The surface covered by this 63-residue minibinder ran along one helix of the target and onto the neighboring strands and loop, mixing hydrophobic side chains with charged ones. The target was a transcriptional coactivator p15 (PC4) C-terminal domain-containing protein from Planctomycetota.

Target sequence: MTTNPSTTNSSNQPVSEVRDGAIKIAIFRNEPKQEGDRPRYSGKLTRSYRDASGDWHDTEYLSGTEFLRAARLMEKAYDAEIEQRAADKDAGPEPSV

Starting binder: SYERELDRLIKRLEKAPDPQDREVARIFRRLLNRMRGHLSSSKVQWAMRTMISIINMILKAMQ

This is the structural model for those sequences.
């Protein structure tokens, strides 16, 4: 018996995306397991390409100018995260003490 | 830790012959410096792992 569960995680949508053409960074939010813990975030950096049949795929492989484009995109994504984190801190729940 | 490994790899890339690779190093150095106050963040941990992966791809491509 295969232990390969269906990979249908129903619609885990990213909370943010930035892109430079075919290169994109998607950020995902995972809810904390313990009450009071902060949510955890993870990311994916991918490049889209079209195969010989015309179907689109994502890959983690980069070459040529894609390295520099990916680096610049990571800086852009980090700027967006820092701005969001600062906004959350300012608007966060009031600590009673 | 990822921070120490990343710093080591950035230093290597700063000396690369290709100016695009040196620019990648400058960007990643700037990012690492900015992340210093947030190293426990899961996004920062992901970012450091991703930068390490990119540098390793660049170094492999130099072969």
């Amino acid at each position: 018996m295969t232990t390969n569960p269906s990979t249908t995680n129903s619609s885990n949508q990213p909370v943010s995306e930035v892109r430079d053409g075919a290169i994109k960074i998607a950020i995902f939010r995972n809810e904390p397991k313990q009450e009071g813990d902060r949510p955890r975030y993870s990311g994916k950096l991918t490049r889209s390409y079209r195969d010989a049949s015309g179907d689109w795929h994502d890959t983690e492989y980069l070459s040529g100018t894609e390295f520099l484009r990916a680096a610049r995109l990571m800086e852009k994504a980090y700027d967006a995260e820092i701005e969001q984190r600062a906004a959350d801190k300012d608007a966060g729940p009031e600590p009673s003490v | 830790s990822y921070e120490r490994e990343l710093d080591r790899l950035i230093k290597r890339l700063e000396k690369a012959p290709d100016p695009q690779d040196r620019e990648v190093a400058r960007i990643f150095r700037r990012l690492l410096n900015r992340m210093r106050g947030h190293l426990s963040s899961s996004k920062v941990q992901w970012a450091m792992r991703t930068m390490i992966s990119i540098i390793n791809m660049i170094l492999k491509a130099m072969q």

The binder met this surface with its second and third helices. Each variant was compared with the parent sequence, meaning the best design up to that point. All structures and all shifts in binding were computed, and none was checked by experiment.

## Variant 1: E23F/V24M/F28Y

E23F/V24M/F28Y was a far poorer predicted binder. In the parent sequence, Glu23, Val24 and Phe28 of helix 2 together covered the target's Leu68, Ala71 and Met74. The variant could not be placed reliably on the target. Three larger side chains may have crowded the interface, but their effects could not be separated.

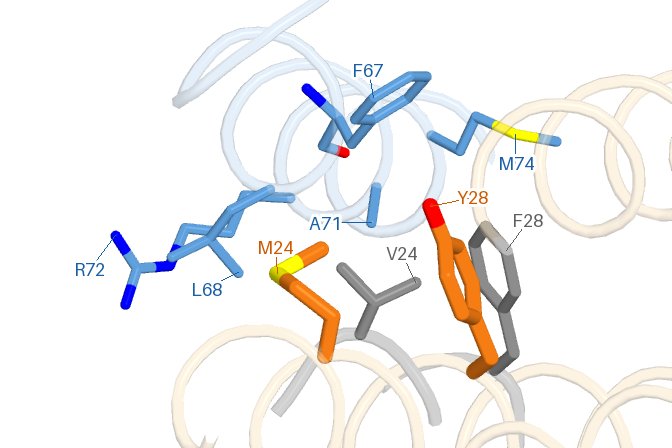
V24M and F28Y are overlaid on the parent pose near target Leu68, Ala71 and Met74, with old side chains gray, new ones orange and target residues blue. Dashes in these pictures mark polar contacts in a single prediction; the text counts only contacts that most of the models share.

## Variant 2: M51L

M51L was predicted to impair binding severely. Met51 on binder helix 3 had rested against target Met74, and with leucine no convincing complex emerged. Leucine is also hydrophobic, so the reach and flexibility of unbranched methionine probably mattered.

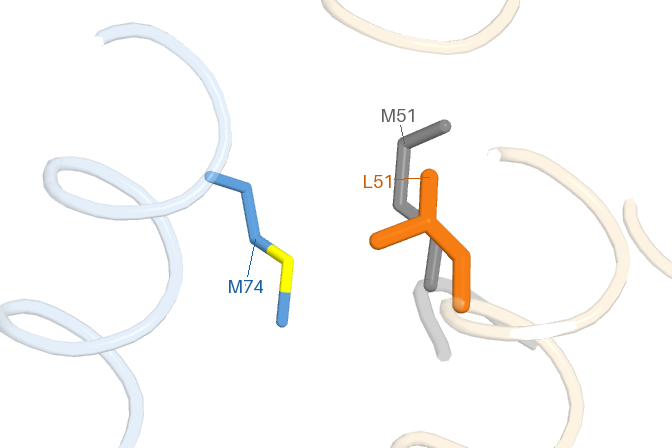
M51L is shown beside target Met74.

## Variant 3: F28W/L31M/R34Q

F28W/L31M/R34Q gave a much poorer predicted binder. The binder's Phe28 and Leu31 had flanked target Met74, while its Arg34 lay on target Tyr78 and formed salt bridges with Glu75 and Asp79. The variant's binding mode was uncertain, leaving both added bulk and lost charge as possible causes.

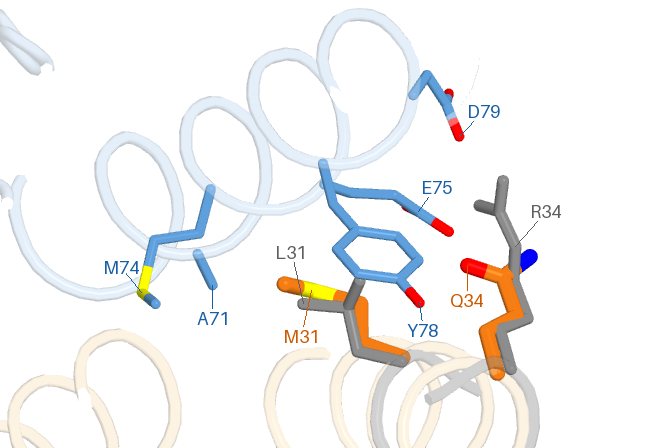
L31M and R34Q are superimposed on the parent pose by target Met74, Glu75, Tyr78 and Asp79.

## Variant 4: R30A

R30A alone was predicted to impair binding greatly. Binder Arg30 had made a salt bridge with target Glu75, which alanine cannot do, and the variant found no dependable position. This suggested that the charge pair helped hold helix 2 in place.

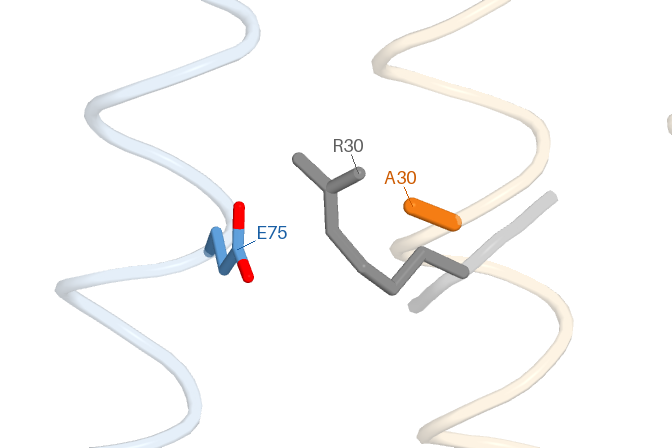
R30A appears opposite target Glu75.

## Variant 5: I27K

With I27K, the design became a far poorer predicted binder. The binder's Ile27 had fitted against target Ala71, Arg72 and Glu75, whereas lysine yielded no trustworthy model. Any attraction to Glu75 may have been outweighed by repulsion from Arg72 and the loss of a compact, branched side chain.

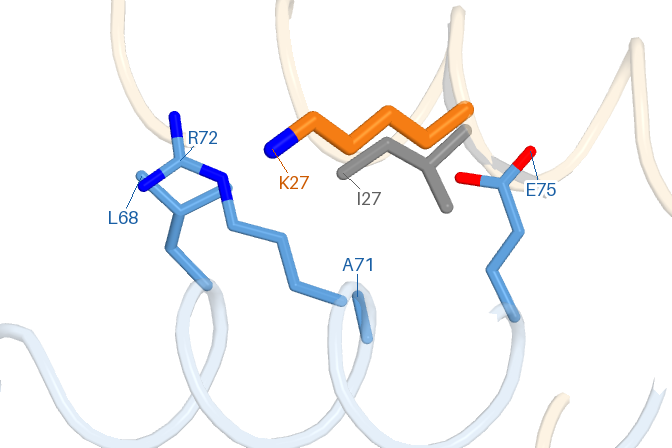
I27K is laid over the parent pose near target Ala71, Arg72 and Glu75.

## Variant 6: S40D

S40D was predicted to improve binding and became part of the parent sequence. Neither serine nor aspartate at this binder loop position made lasting contact with the target.

Elsewhere, binder Trp46 gained contact with target Met74, and binder Lys43 came against the like-charged target Arg85. Binder Ile27 left target Arg72, while binder Arg34 lost its salt bridge to Glu75 and its backbone hydrogen bond with Tyr78. These mixed shifts did not explain the gain.

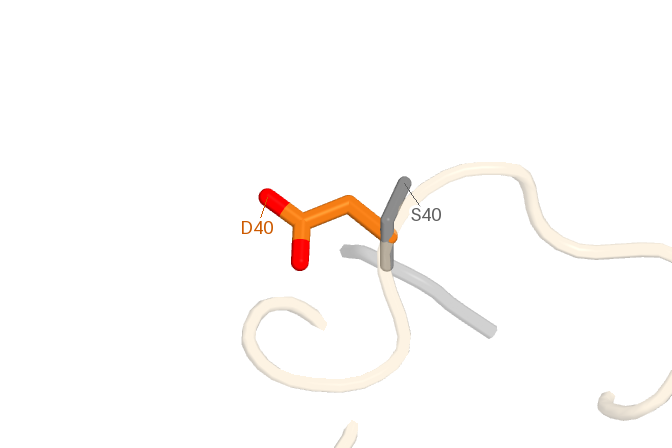
S40D is shown with no target residue near enough to draw.

## Variant 7: H38F/M57Y/I58N

H38F/M57Y/I58N was a much poorer predicted binder than the new parent sequence. Binder loop residue His38 had only grazed target Tyr78. On helix 3, Met57 had covered target Tyr61, Leu62 and Phe67, with binder Ile58 also meeting Phe67. No reliable complex was obtained, perhaps because polar groups suited that hydrophobic patch badly.

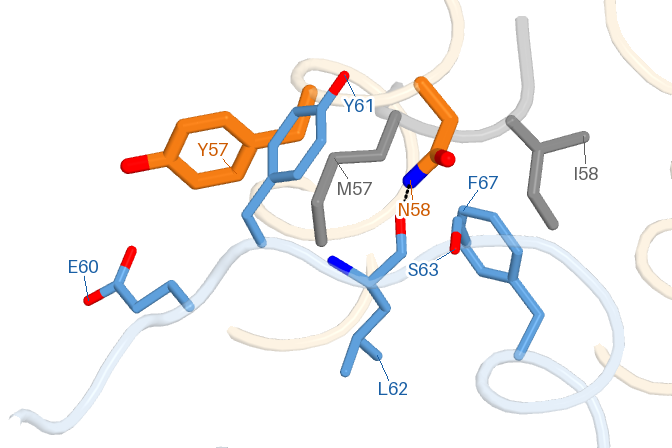
M57Y and I58N are seen near target Tyr61, Leu62 and Phe67.

## Variant 8: I58M

I58M left predicted binding about the same and was not kept. Methionine lay against target Phe67 as isoleucine had, suggesting some freedom in hydrophobic shape at this end of helix 3.

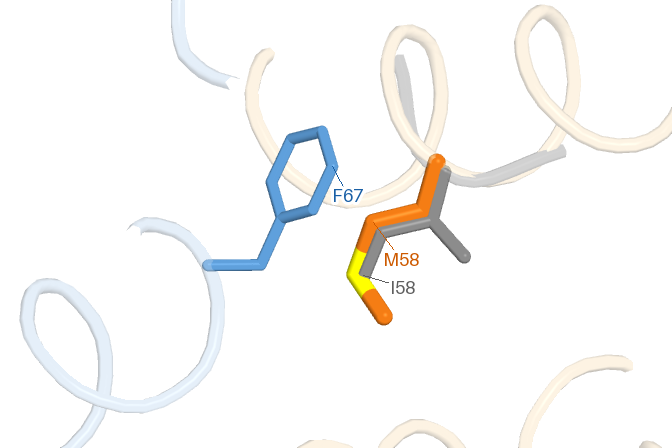
I58M is pictured next to target Phe67.

## Variant 9: E23A/R34L/H38N

E23A/R34L/H38N was predicted to impair binding sharply. Binder Glu23 had touched target Leu68, binder Arg34 had engaged Tyr78 and Asp79, and binder His38 had brushed Tyr78. The new contacts could not be established, although leucine could not have preserved the salt bridge to Asp79.

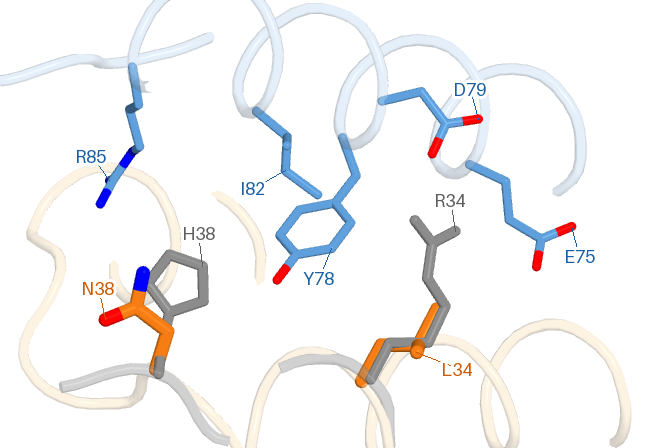
R34L and H38N are mapped onto the parent pose near target Tyr78, Asp79 and Ile82.

## Variant 10: V24K

V24K produced a far poorer predicted binder. Val24 of helix 2 had nestled against target Leu68 and Ala71. The variant lacked a credible bound arrangement, plausibly because a long, charged side chain is costly to bury against nonpolar residues.

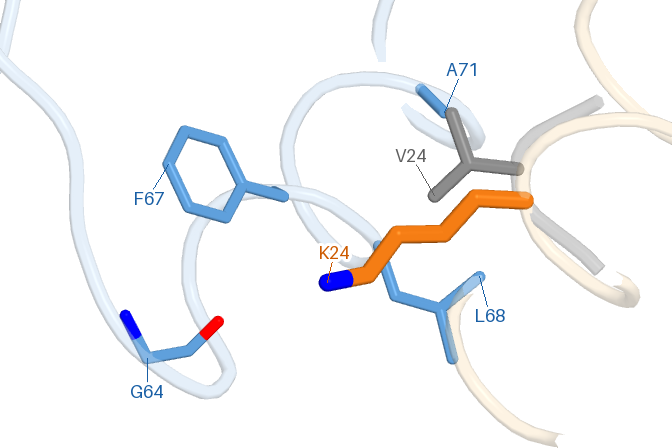
V24K is overlaid on the parent pose beside target Phe67, Leu68 and Ala71.

## Variant 11: R34P

R34P was predicted to impair binding heavily. It removed the side chain that lay on target Tyr78 and paired with Asp79, and the binder's placement became uncertain. Proline may also have distorted helix 2, so this was not a clean test of charge.

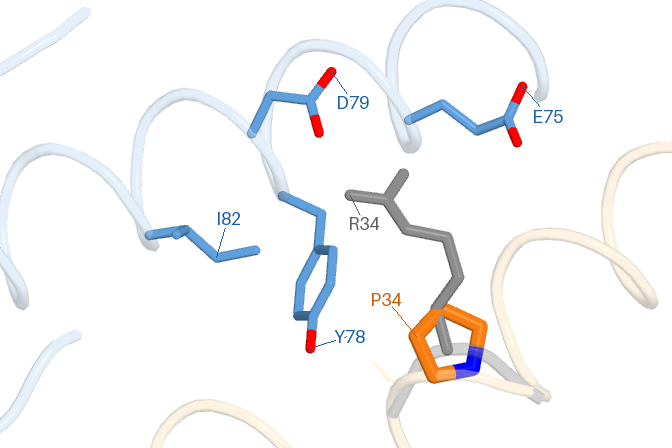
R34P is set on the parent pose near target Tyr78 and Asp79.

## Variant 12: E23L

E23L was a much poorer predicted binder. Binder Glu23 had leaned on target Leu68, which might seem a natural partner for leucine, yet no well-defined complex resulted. The contact did not explain this, though a partly exposed position might prefer a polar group.

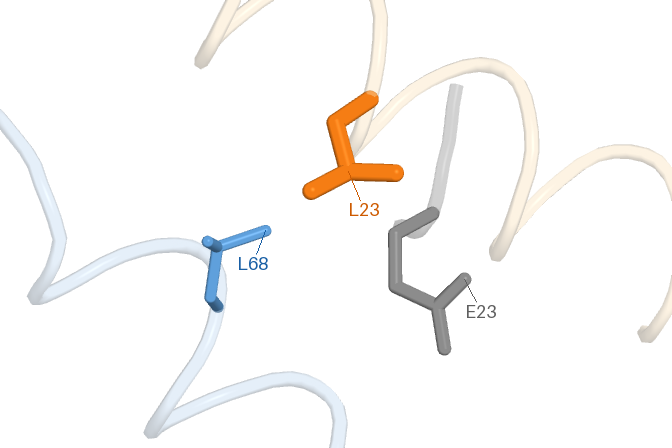
E23L is shown alongside target Leu68.

## Variant 13: E23D

E23D made essentially no difference to predicted binding, and the parent sequence retained glutamate. Aspartate still reached target Leu68. Taken with E23L, this suggested that charge or polarity mattered more here than length.

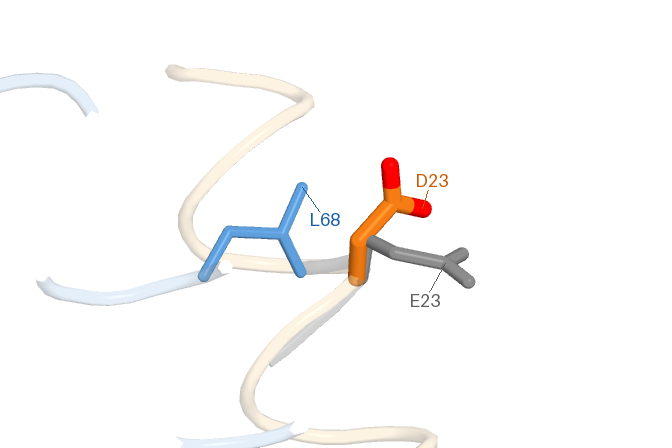
E23D appears next to target Leu68.

## Variant 14: V24A

V24A was predicted to impair binding severely. It trimmed the side chain that had met target Leu68 and Ala71, and the variant could not be positioned with confidence. Since lysine had also fared badly, the site appeared to need modest hydrophobic bulk.

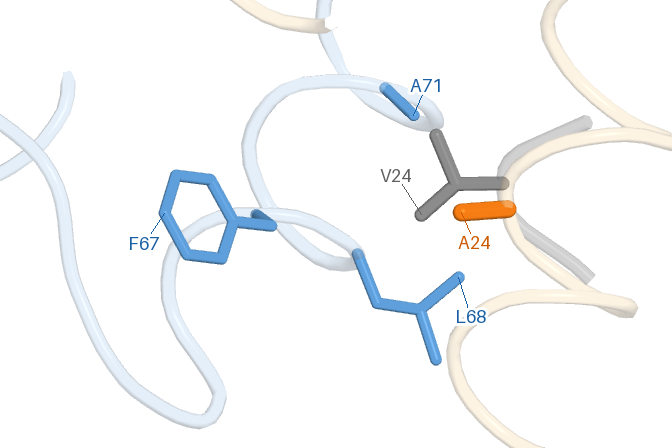
V24A is superimposed on the parent pose by target Phe67, Leu68 and Ala71.

## Variant 15: Q20E/K43M/M57L

Q20E/K43M/M57L was a poorer predicted binder. On helix 2, Glu20 stayed against target Leu68 but lost glutamine's hydrogen bond to the Gly64 backbone. On helix 3, Leu57 kept target Phe67 but no longer reached Tyr61 or Leu62.

Binder Lys43 had sat near the target's positive Arg38 and Arg85, whereas methionine settled against target Ile27, Tyr41, Ser42 and Glu81. The binder's Ser42 and Trp46 gained hydrogen bonds to the target's strand backbone, although Trp46 lost one to Glu81. The losses at binder positions 20 and 57 may have outweighed any benefit at 43.

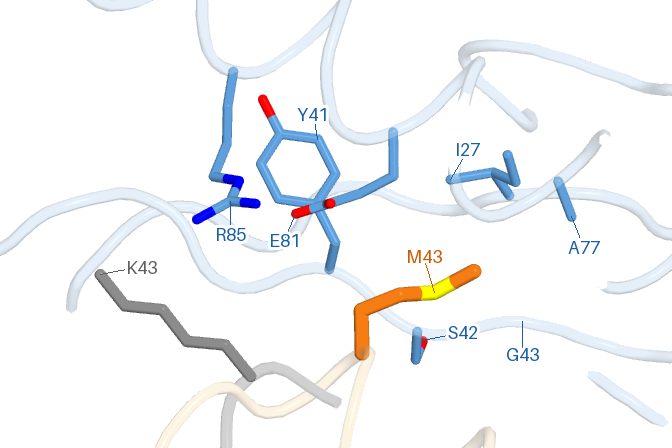
K43M is shown among target Ile27, Tyr41, Ser42, Glu81 and Arg85.

## Variant 16: R30E/L31M/R34K

R30E/L31M/R34K was predicted to impair binding greatly. The binder's Arg30 and Arg34 had paired with target Glu75 and Asp79, and its Leu31 had lain on Met74 and Tyr78. No dependable complex was modelled. Repulsion between binder Glu30 and target Glu75 was a plausible contributor, but it was not tested alone.

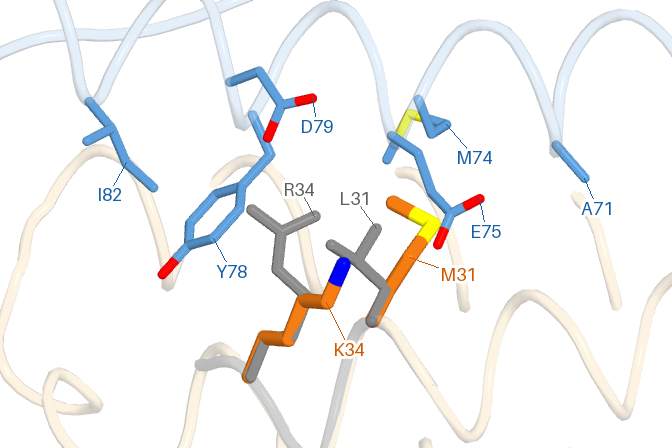
L31M and R34K are laid over the parent pose near target Met74, Tyr78 and Asp79.

## Variant 17: D21N/I27T/K43F

D21N/I27T/K43F was a better predicted binder, and all three changes entered the parent sequence. Binder position 21 had no persistent target contact before or after. Binder Thr27, branched like isoleucine, kept target Ala71 and Glu75 and added Arg72.

Where binder Lys43 had faced like charges, phenylalanine spanned target Ile27, Tyr41 and Ser42 on the strands and Ala77, Tyr78 and Glu81 on the helix. Its backbone also hydrogen-bonded to that of Tyr41. Binder Ser42 and Trp46 gained hydrogen bonds to the backbones of target Tyr41 and Gly43, respectively, while Trp46 lost its bond to Glu81 and binder Val24 lost contact with Ala71. Filling the space between strands and helix was a reasonable explanation, but no variant isolated K43F.

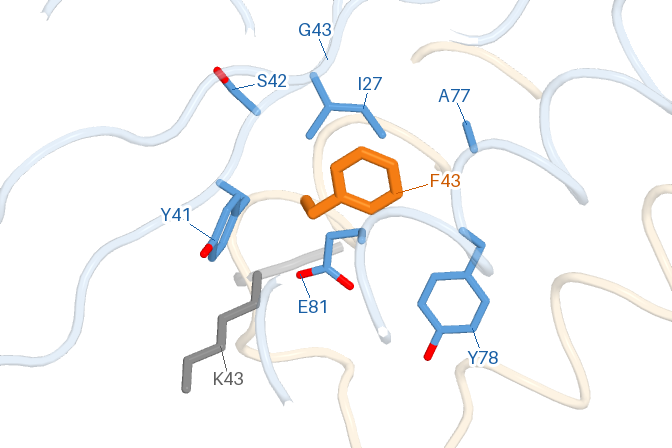
K43F is shown with the old binder overlaid on the new pose, amid target Ile27, Tyr41, Ala77, Tyr78 and Glu81.

## Variant 18: R30H/R34Q/I58Y

R30H/R34Q/I58Y was a far poorer predicted binder. Binder His30 replaced the salt bridge to target Glu75 with a hydrogen bond. Binder Gln34 stayed on target Tyr78 and gained a backbone hydrogen bond with it, but lost the pairing with Asp79. Binder Tyr58 still met target Phe67.

The binder's Gln20, Phe28 and Ile54 also lost their packing against target Leu68, Met74 and Leu62, respectively. Neutral hydrogen bonds may have been weak substitutes for the charge pairs, though tyrosine could have contributed too.

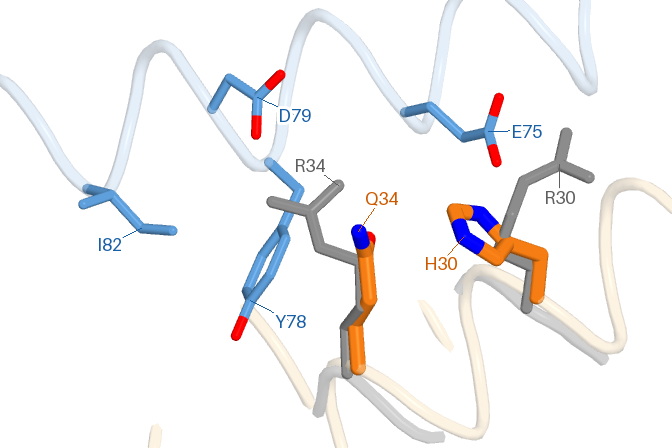
R30H and R34Q are seen facing target Glu75, Tyr78, Asp79 and Ile82.

## The resulting design

The best design was variant 17, which carried D21N/I27T/S40D/K43F. It was a far better predicted binder than the starting design, and its interface was modelled with confidence.

Final binder: SYERELDRLIKRLEKAPDPQNREVARTFRRLLNRMRGHLDSSFVQWAMRTMISIINMILKAMQ

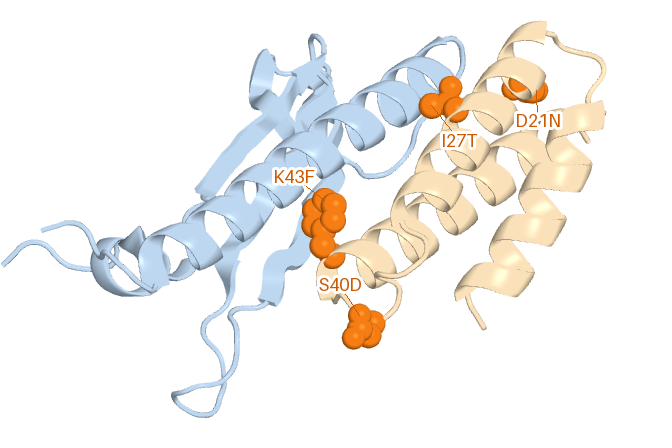
The whole final complex has the target in pale blue and the binder in pale orange, with side chains that differ from the start as orange spheres.

On binder helix 2, the predictions favored an acidic residue at 23, valine at 24 against target Leu68, and a compact, branched residue at 27. Binder Phe28 and Leu31 covered target Met74, though neither was changed alone. Arginines at 30 and 34 matched target Glu75 and Asp79, with the cleaner evidence for Arg30. In the following loop, aspartate was preferred at 40 for reasons the contacts did not reveal.

On helix 3, the favored design placed phenylalanine at 43 between the target's strands and helix, Trp46 on the strands, and Met51 against target Met74. Binder Met57 and either isoleucine or methionine at 58 covered the patch around target Phe67. The predictions argued against leucine at 23 or 51, lysine at 24 or 27, alanine at 24, proline at 34, and giving up the positive charges that faced the acidic stretch of the target's helix.